Mutating a nanobody against a bacterial RimM N-terminal domain-containing protein

The target was a bacterial RimM N-terminal domain-containing protein, possibly a single domain of it, and the binder was a 115-residue nanobody. All structures and binding effects described here were predicted by computation, and none was measured.

Target sequence: MSLISIGIVQKPHGVRGELKIFPKTDFIKERFKKGQVVQFQLNGKTTELVIETTRMHKGSVLIKFEGLNSLNDVEFFHKGELFVPRDEMHELPRR

Starting design: QVQLQESGGGLVQAGGSLRLSCAVSGITSEVSMYYWYRQAPGKQRELVAIISKGGGIYYADSAKGRFTISRDNTKNTVYLQMDNLKPEDTAVYYCNALINGVNYWGQGTQVTVSS

Residues are numbered sequentially along each chain, without an antibody numbering scheme. The starting design sat against target strands and a neighbouring loop. Binder Y35 in CDR1 lay against target E48 and hydrogen-bonded to its backbone, while framework Y37 also hydrogen-bonded to E48. In CDR2, I50 and Y58 rested on target V37, S52 on target E66, and K53 on target G67. In CDR3, L98 leaned on target T47 and N103 hydrogen-bonded to it. This was the initial working design, and each candidate was built from and compared with the working design of the moment.

The first candidate changed S to Y at position 32 and was a far poorer predicted binder. This CDR1 serine had only grazed target G67, L68 and D73. With tyrosine the nanobody could not be placed reliably, perhaps because there was little room for a ring beside that loop.

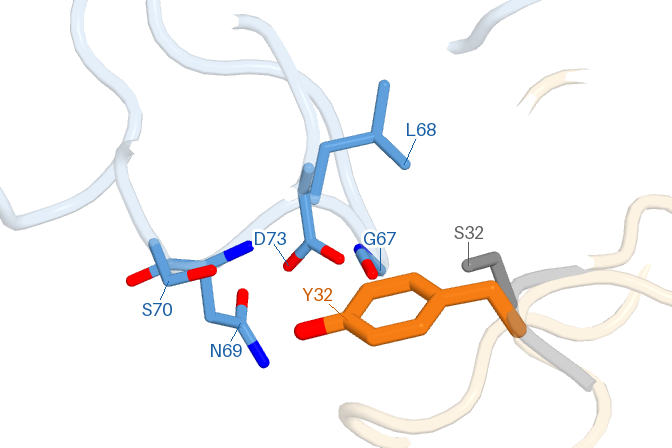
S to Y at position 32, laid onto the earlier pose, with the old side chain gray, the new one orange, and target residues including G67, L68 and D73 blue. Only one of the repeated predictions is pictured each time, with dashes for its possible hydrogen bonds; the text counts only contacts that most of the models share.

Mutating Y to S at position 35 was expected to reduce affinity greatly. The tyrosine had covered target E48 and bonded to its backbone. Serine kept a hydroxyl but probably lacked the reach and surface to do either, and no dependable binding geometry emerged.

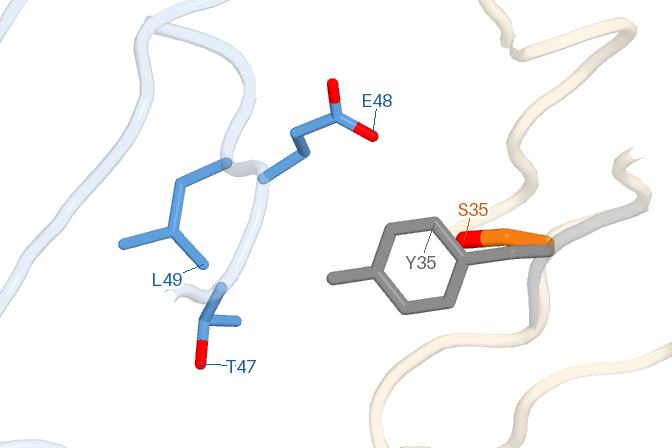
Y to S at position 35, overlaid on the earlier pose beside target T47, E48 and L49.

The next candidate combined S to R at position 52 with Y to K at position 58, and was far inferior by the score. The original CDR2 residues had rested on target E66 and V37, respectively. Arginine near a glutamate might have seemed attractive, but the complex became uncertain, and neither mutation could be blamed alone.

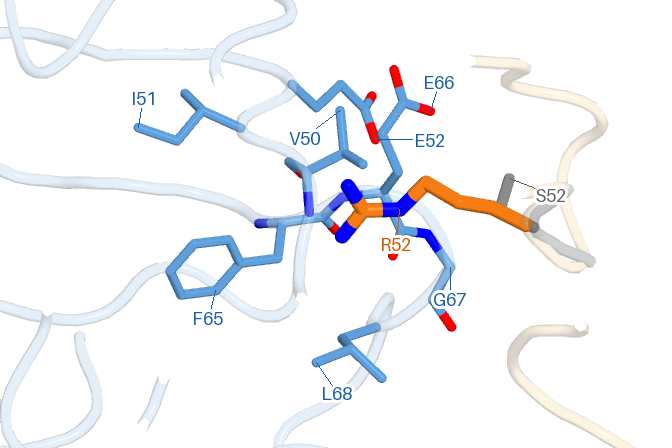
S to R at position 52, set on the earlier pose near target V50, E66 and G67.

With N to D at position 103, the modelled interaction got much weaker. The hydrogen bond from N103 to target T47 gave way to an unresolved interface. Aspartate is similar in size but is charged and has no side-chain hydrogen to donate, which suggested that the neutral amide mattered.

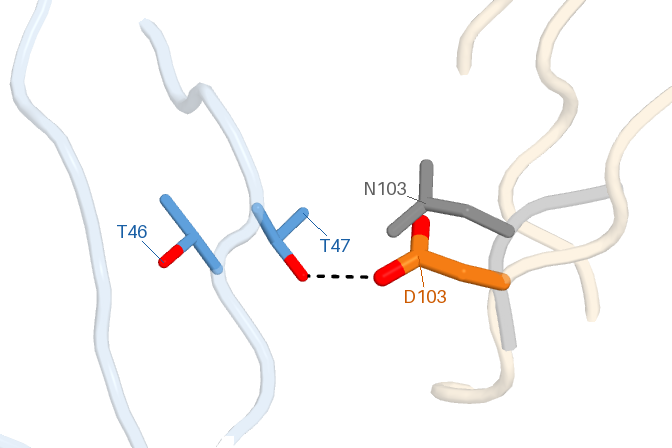
N to D at position 103, with target T46 and T47.

Y to H at position 35 together with G to K at position 56 was predicted to be strongly deleterious. Y35 had held target E48, whereas G56 in CDR2 had just brushed target E66. The shorter histidine may have missed the target backbone, though no trustworthy structure was available to separate the two effects.

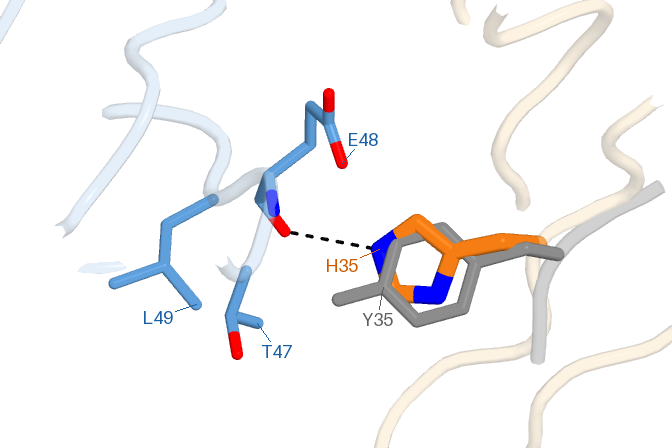
Y to H at position 35, with target T47, E48 and L49.

Changing S to N at position 52 and N to I at position 103 gave a much poorer predicted binder. S52 had lain against target E66, and N103 had bonded to target T47. The candidate had no settled placement, and isoleucine's inability to form that bond was one possible cause.

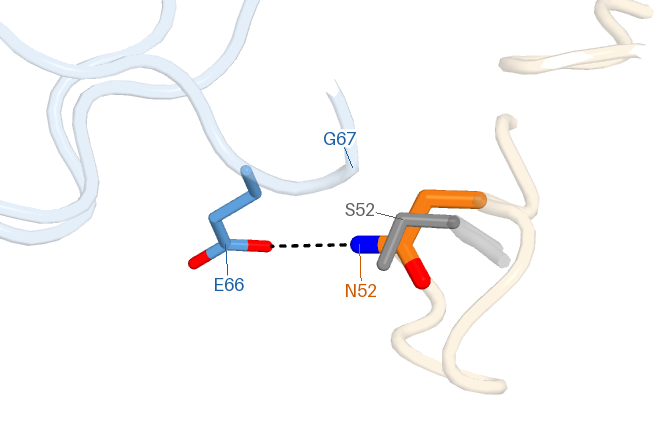
S to N at position 52, beside target E66 and G67.

A candidate carrying S to P at position 32 and Y to F at position 35 was far inferior by the score. Proline could have distorted CDR1 near target G67, while phenylalanine lacked the hydroxyl that presumably bonded to the backbone of target E48. Either might have accounted for the poorly defined complex.

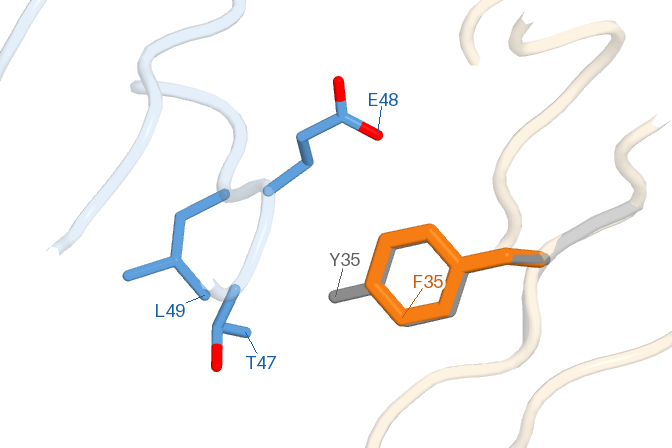
Y to F at position 35, superimposed on the earlier pose with target T47, E48 and L49.

M to L at position 33 together with N to R at position 100 was predicted to be beneficial. In CDR1, methionine had lightly touched target E48, V50, E66 and G67, and leucine made similarly faint contact with E48, L49 and E66. In CDR3, N100 had lacked a steady partner, while the longer arginine just reached target N72 in a helix. These small changes did not clearly explain the gain. Both mutations entered the working design.

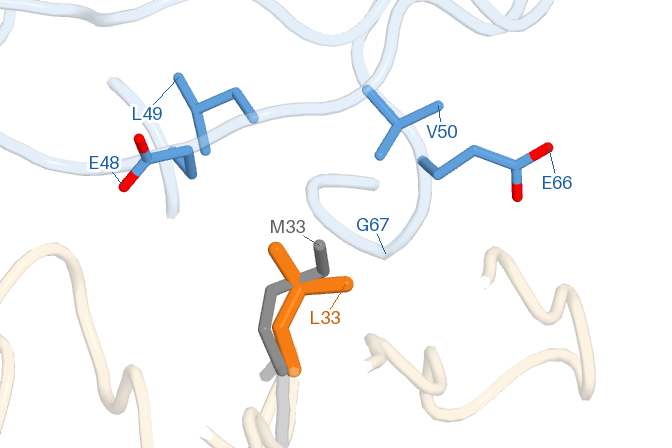
M to L at position 33, among target E48, L49, V50, E66 and G67.

Replacing G with R at position 101 made the modelled interaction much weaker. This CDR3 glycine had skimmed target D73 and F77. Despite the nearby negative charge, arginine yielded no convincing complex, so the loop may have needed glycine's small size or backbone freedom.

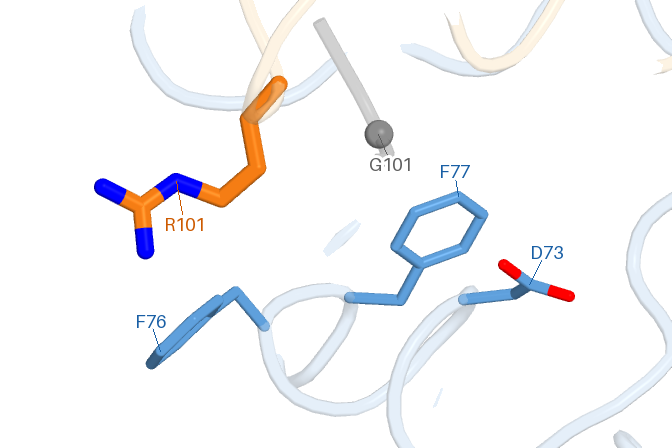
G to R at position 101, with target D73, F76 and F77.

The pairing of Y to H at position 35 and R to Y at position 100 was expected to reduce affinity sharply. It altered both the bond to the backbone of target E48 and the light contact with target N72, leaving the nanobody's orientation in doubt. Losing Y35 was a plausible cause, given the earlier result with serine.

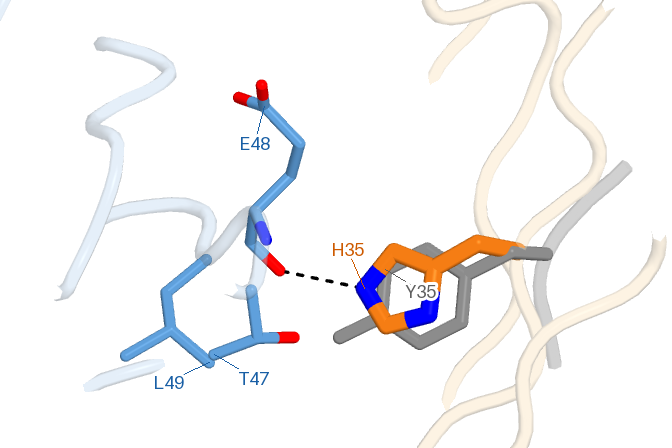
Y to H at position 35, next to target T47, E48 and L49.

Y to Q at position 35 with S to D at position 52 produced a far poorer predicted binder. Glutamine removed the ring that had lain on target E48, and aspartate put a negative charge where serine had met target E66. Lost packing and repulsion were both possible, but the model was too uncertain to show either.

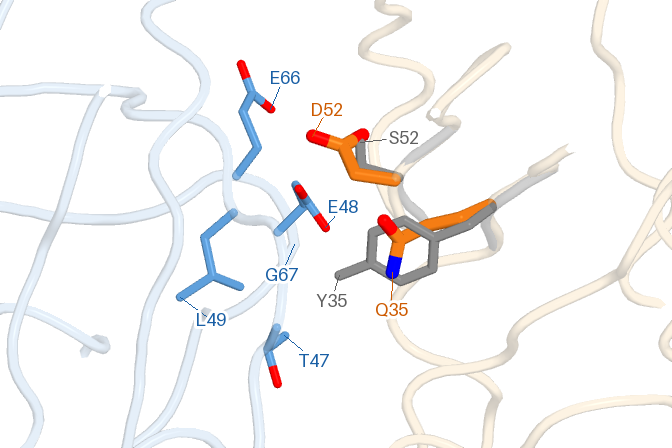
S to D at position 52 and Y to Q at position 35, laid onto the earlier pose near target E48 and E66.

Another candidate changed Y to W at position 58 and N to Y at position 103, and was predicted to be highly deleterious. In this working design Y58 contacted target G35, V50 and E66 and hydrogen-bonded to E66, while N103 still bonded to target T47. The larger aromatics may have disrupted these polar contacts, and no clear binding mode was found.

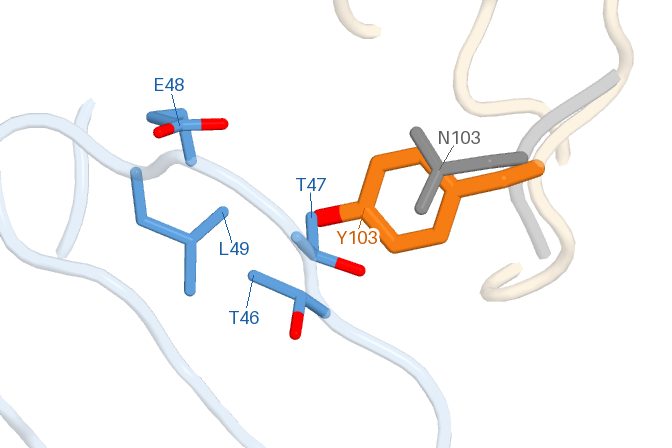
N to Y at position 103, overlaid on the earlier pose along target T46 to L49.

Mutating K to R at position 53 was expected to enhance affinity. Lysine had simply rested against target G67. Arginine kept that contact, added a hydrogen bond to the G67 backbone and formed a salt bridge with target D73. Its broad guanidinium group can donate hydrogen bonds in several directions, which probably let it engage loop and helix together. R53 was carried forward.

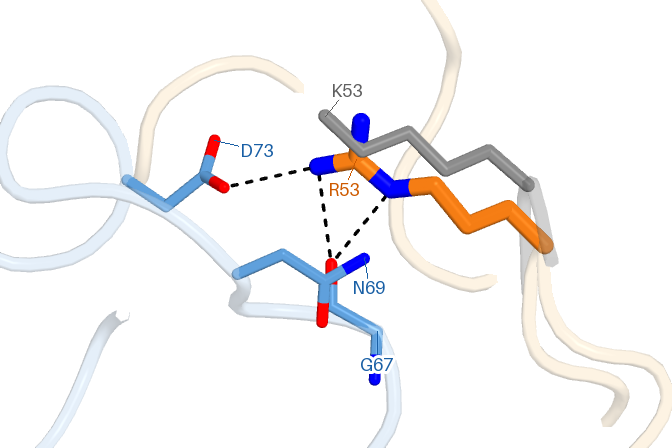
K to R at position 53, with target G67, N69 and D73.

After Y to I at position 58 and G to K at position 101, the modelled interaction got far weaker. Y58 had by then returned to target V37, and G101 remained at the edge of target D73 and F77. The candidate could not be positioned with confidence. This echoed the result for arginine at 101, although isoleucine may also have contributed.

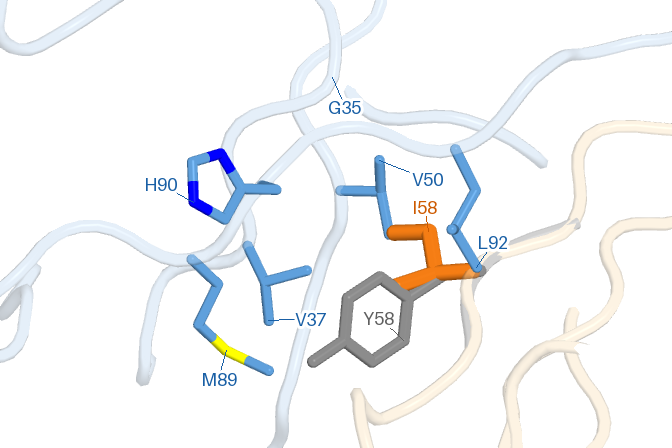
Y to I at position 58, set on the earlier pose near target G35, V37 and V50.

The combination of G to T at position 56 and Y to K at position 58 was superior by the score. Where glycine had hardly reached target E66, threonine lay against it and formed a hydrogen bond. K58 retained tyrosine's contact with target V37, also met G35 and V50, and bonded to the G35 backbone, as suits a long aliphatic chain with a donor at its tip. Elsewhere, binder L98 gained contact with target L68.

Both mutations joined the working design, with their separate contributions unknown. K58 had earlier fared badly alongside R52, so its effect, or that of its partner, had to be read in context.

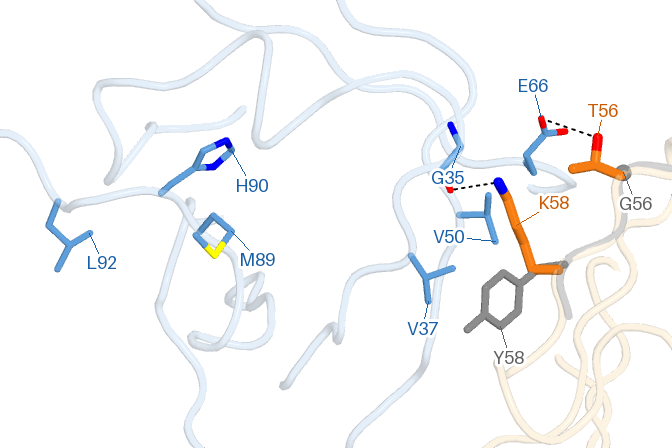
Y to K at position 58 and G to T at position 56, near target G35, V37, V50 and E66.

I to R at position 50 with L to Y at position 98 was predicted to be strongly deleterious. I50 had now been sitting on target V50, and L98 on target T47 and L68. A charge and a bulky ring may have fitted these largely nonpolar contacts badly, and the chains found no reliable arrangement.

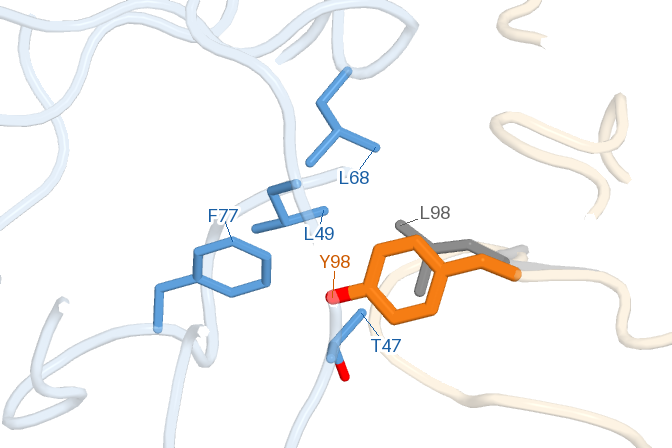
L to Y at position 98, with target T47, L49, L68 and F77.

Changing T to V at position 56 and G to K at position 101 gave a much poorer predicted binder. Valine kept threonine's shape but had no hydroxyl to offer target E66, and lysine again replaced the glycine near target D73 and F77. The interface was left undefined, and the two effects could not be separated.

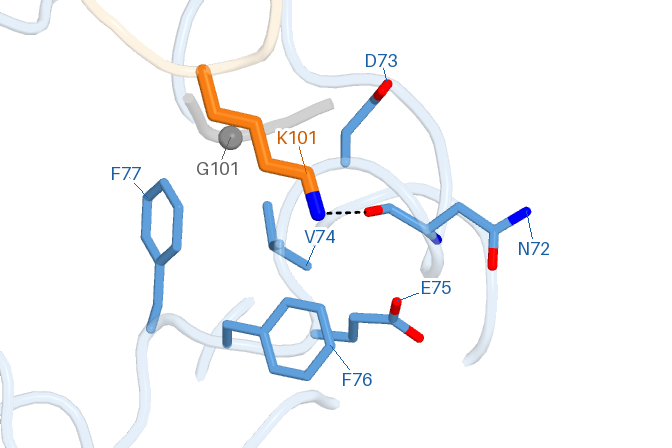
G to K at position 101, beside target N72 to F77.

A candidate with S to T at position 32 and Y to K at position 35 was expected to reduce affinity greatly. In the working design, S32 had come to lie against target G67 and bond to its backbone, while Y35 still held target E48. Threonine's extra methyl might have crowded the loop, and lysine lacked tyrosine's flat ring. No credible placement resulted, and the working design stayed unchanged.

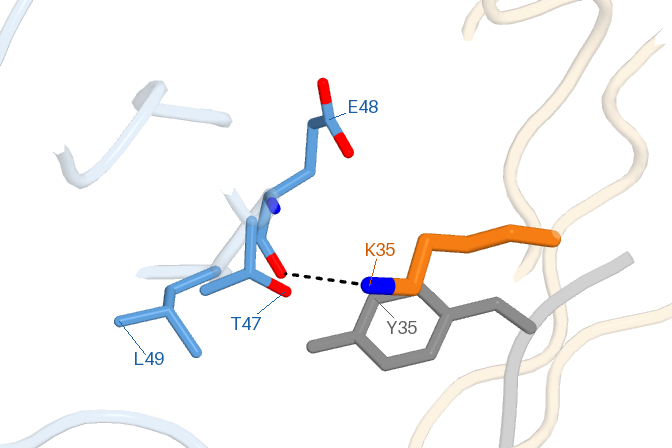
Y to K at position 35, with target T47, E48 and L49.

The best design overall carried M to L at position 33, K to R at position 53, G to T at position 56, Y to K at position 58 and N to R at position 100. It was a far better predicted binder than the starting design, and its interface was modelled with confidence.

Final design: QVQLQESGGGLVQAGGSLRLSCAVSGITSEVSLYYWYRQAPGKQRELVAIISRGGTIKYADSAKGRFTISRDNTKNTVYLQMDNLKPEDTAVYYCNALIRGVNYWGQGTQVTVSS

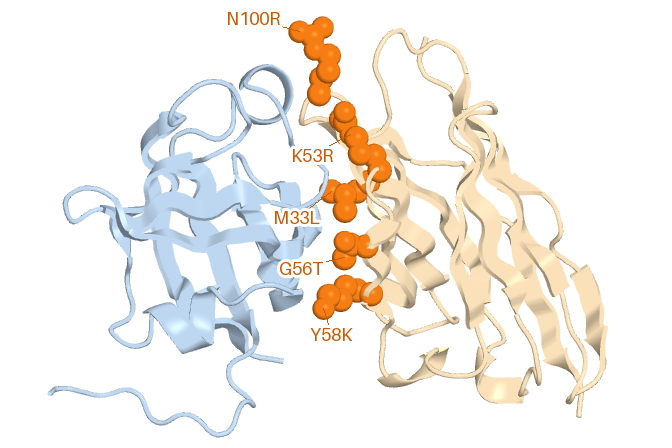
The whole final complex, with the target pale blue, the binder pale orange and the side chains that differ from the start as orange spheres.

Taken together, the predictions favored a binder that hydrogen-bonded to the target backbone at G35, E48 and G67, with nonpolar packing nearby. Around target T47 and E48, they favored tyrosine at binder position 35 and asparagine at 103, accompanied by framework Y37 and L47 on E48. Toward target E66, G67 and D73, they favored arginine at binder position 53, the only gain traced to a single mutation, alongside the small hydroxyl-bearing S32, S52 and T56. Binder K58 supplied reach and a donor across target G35, V37 and V50. The aliphatic binder residues I50 and L98 covered target V50 and L68, respectively, and R100 rested on target N72.

The clearest things to avoid, by these predictions, were shortening binder Y35 to serine, placing a large ring at 32, making 103 acidic, and replacing G101 with a long basic residue. Every candidate that altered binder position 50, 52 or 98 also fared badly, but those mutations came only in pairs, so the case against each was less certain.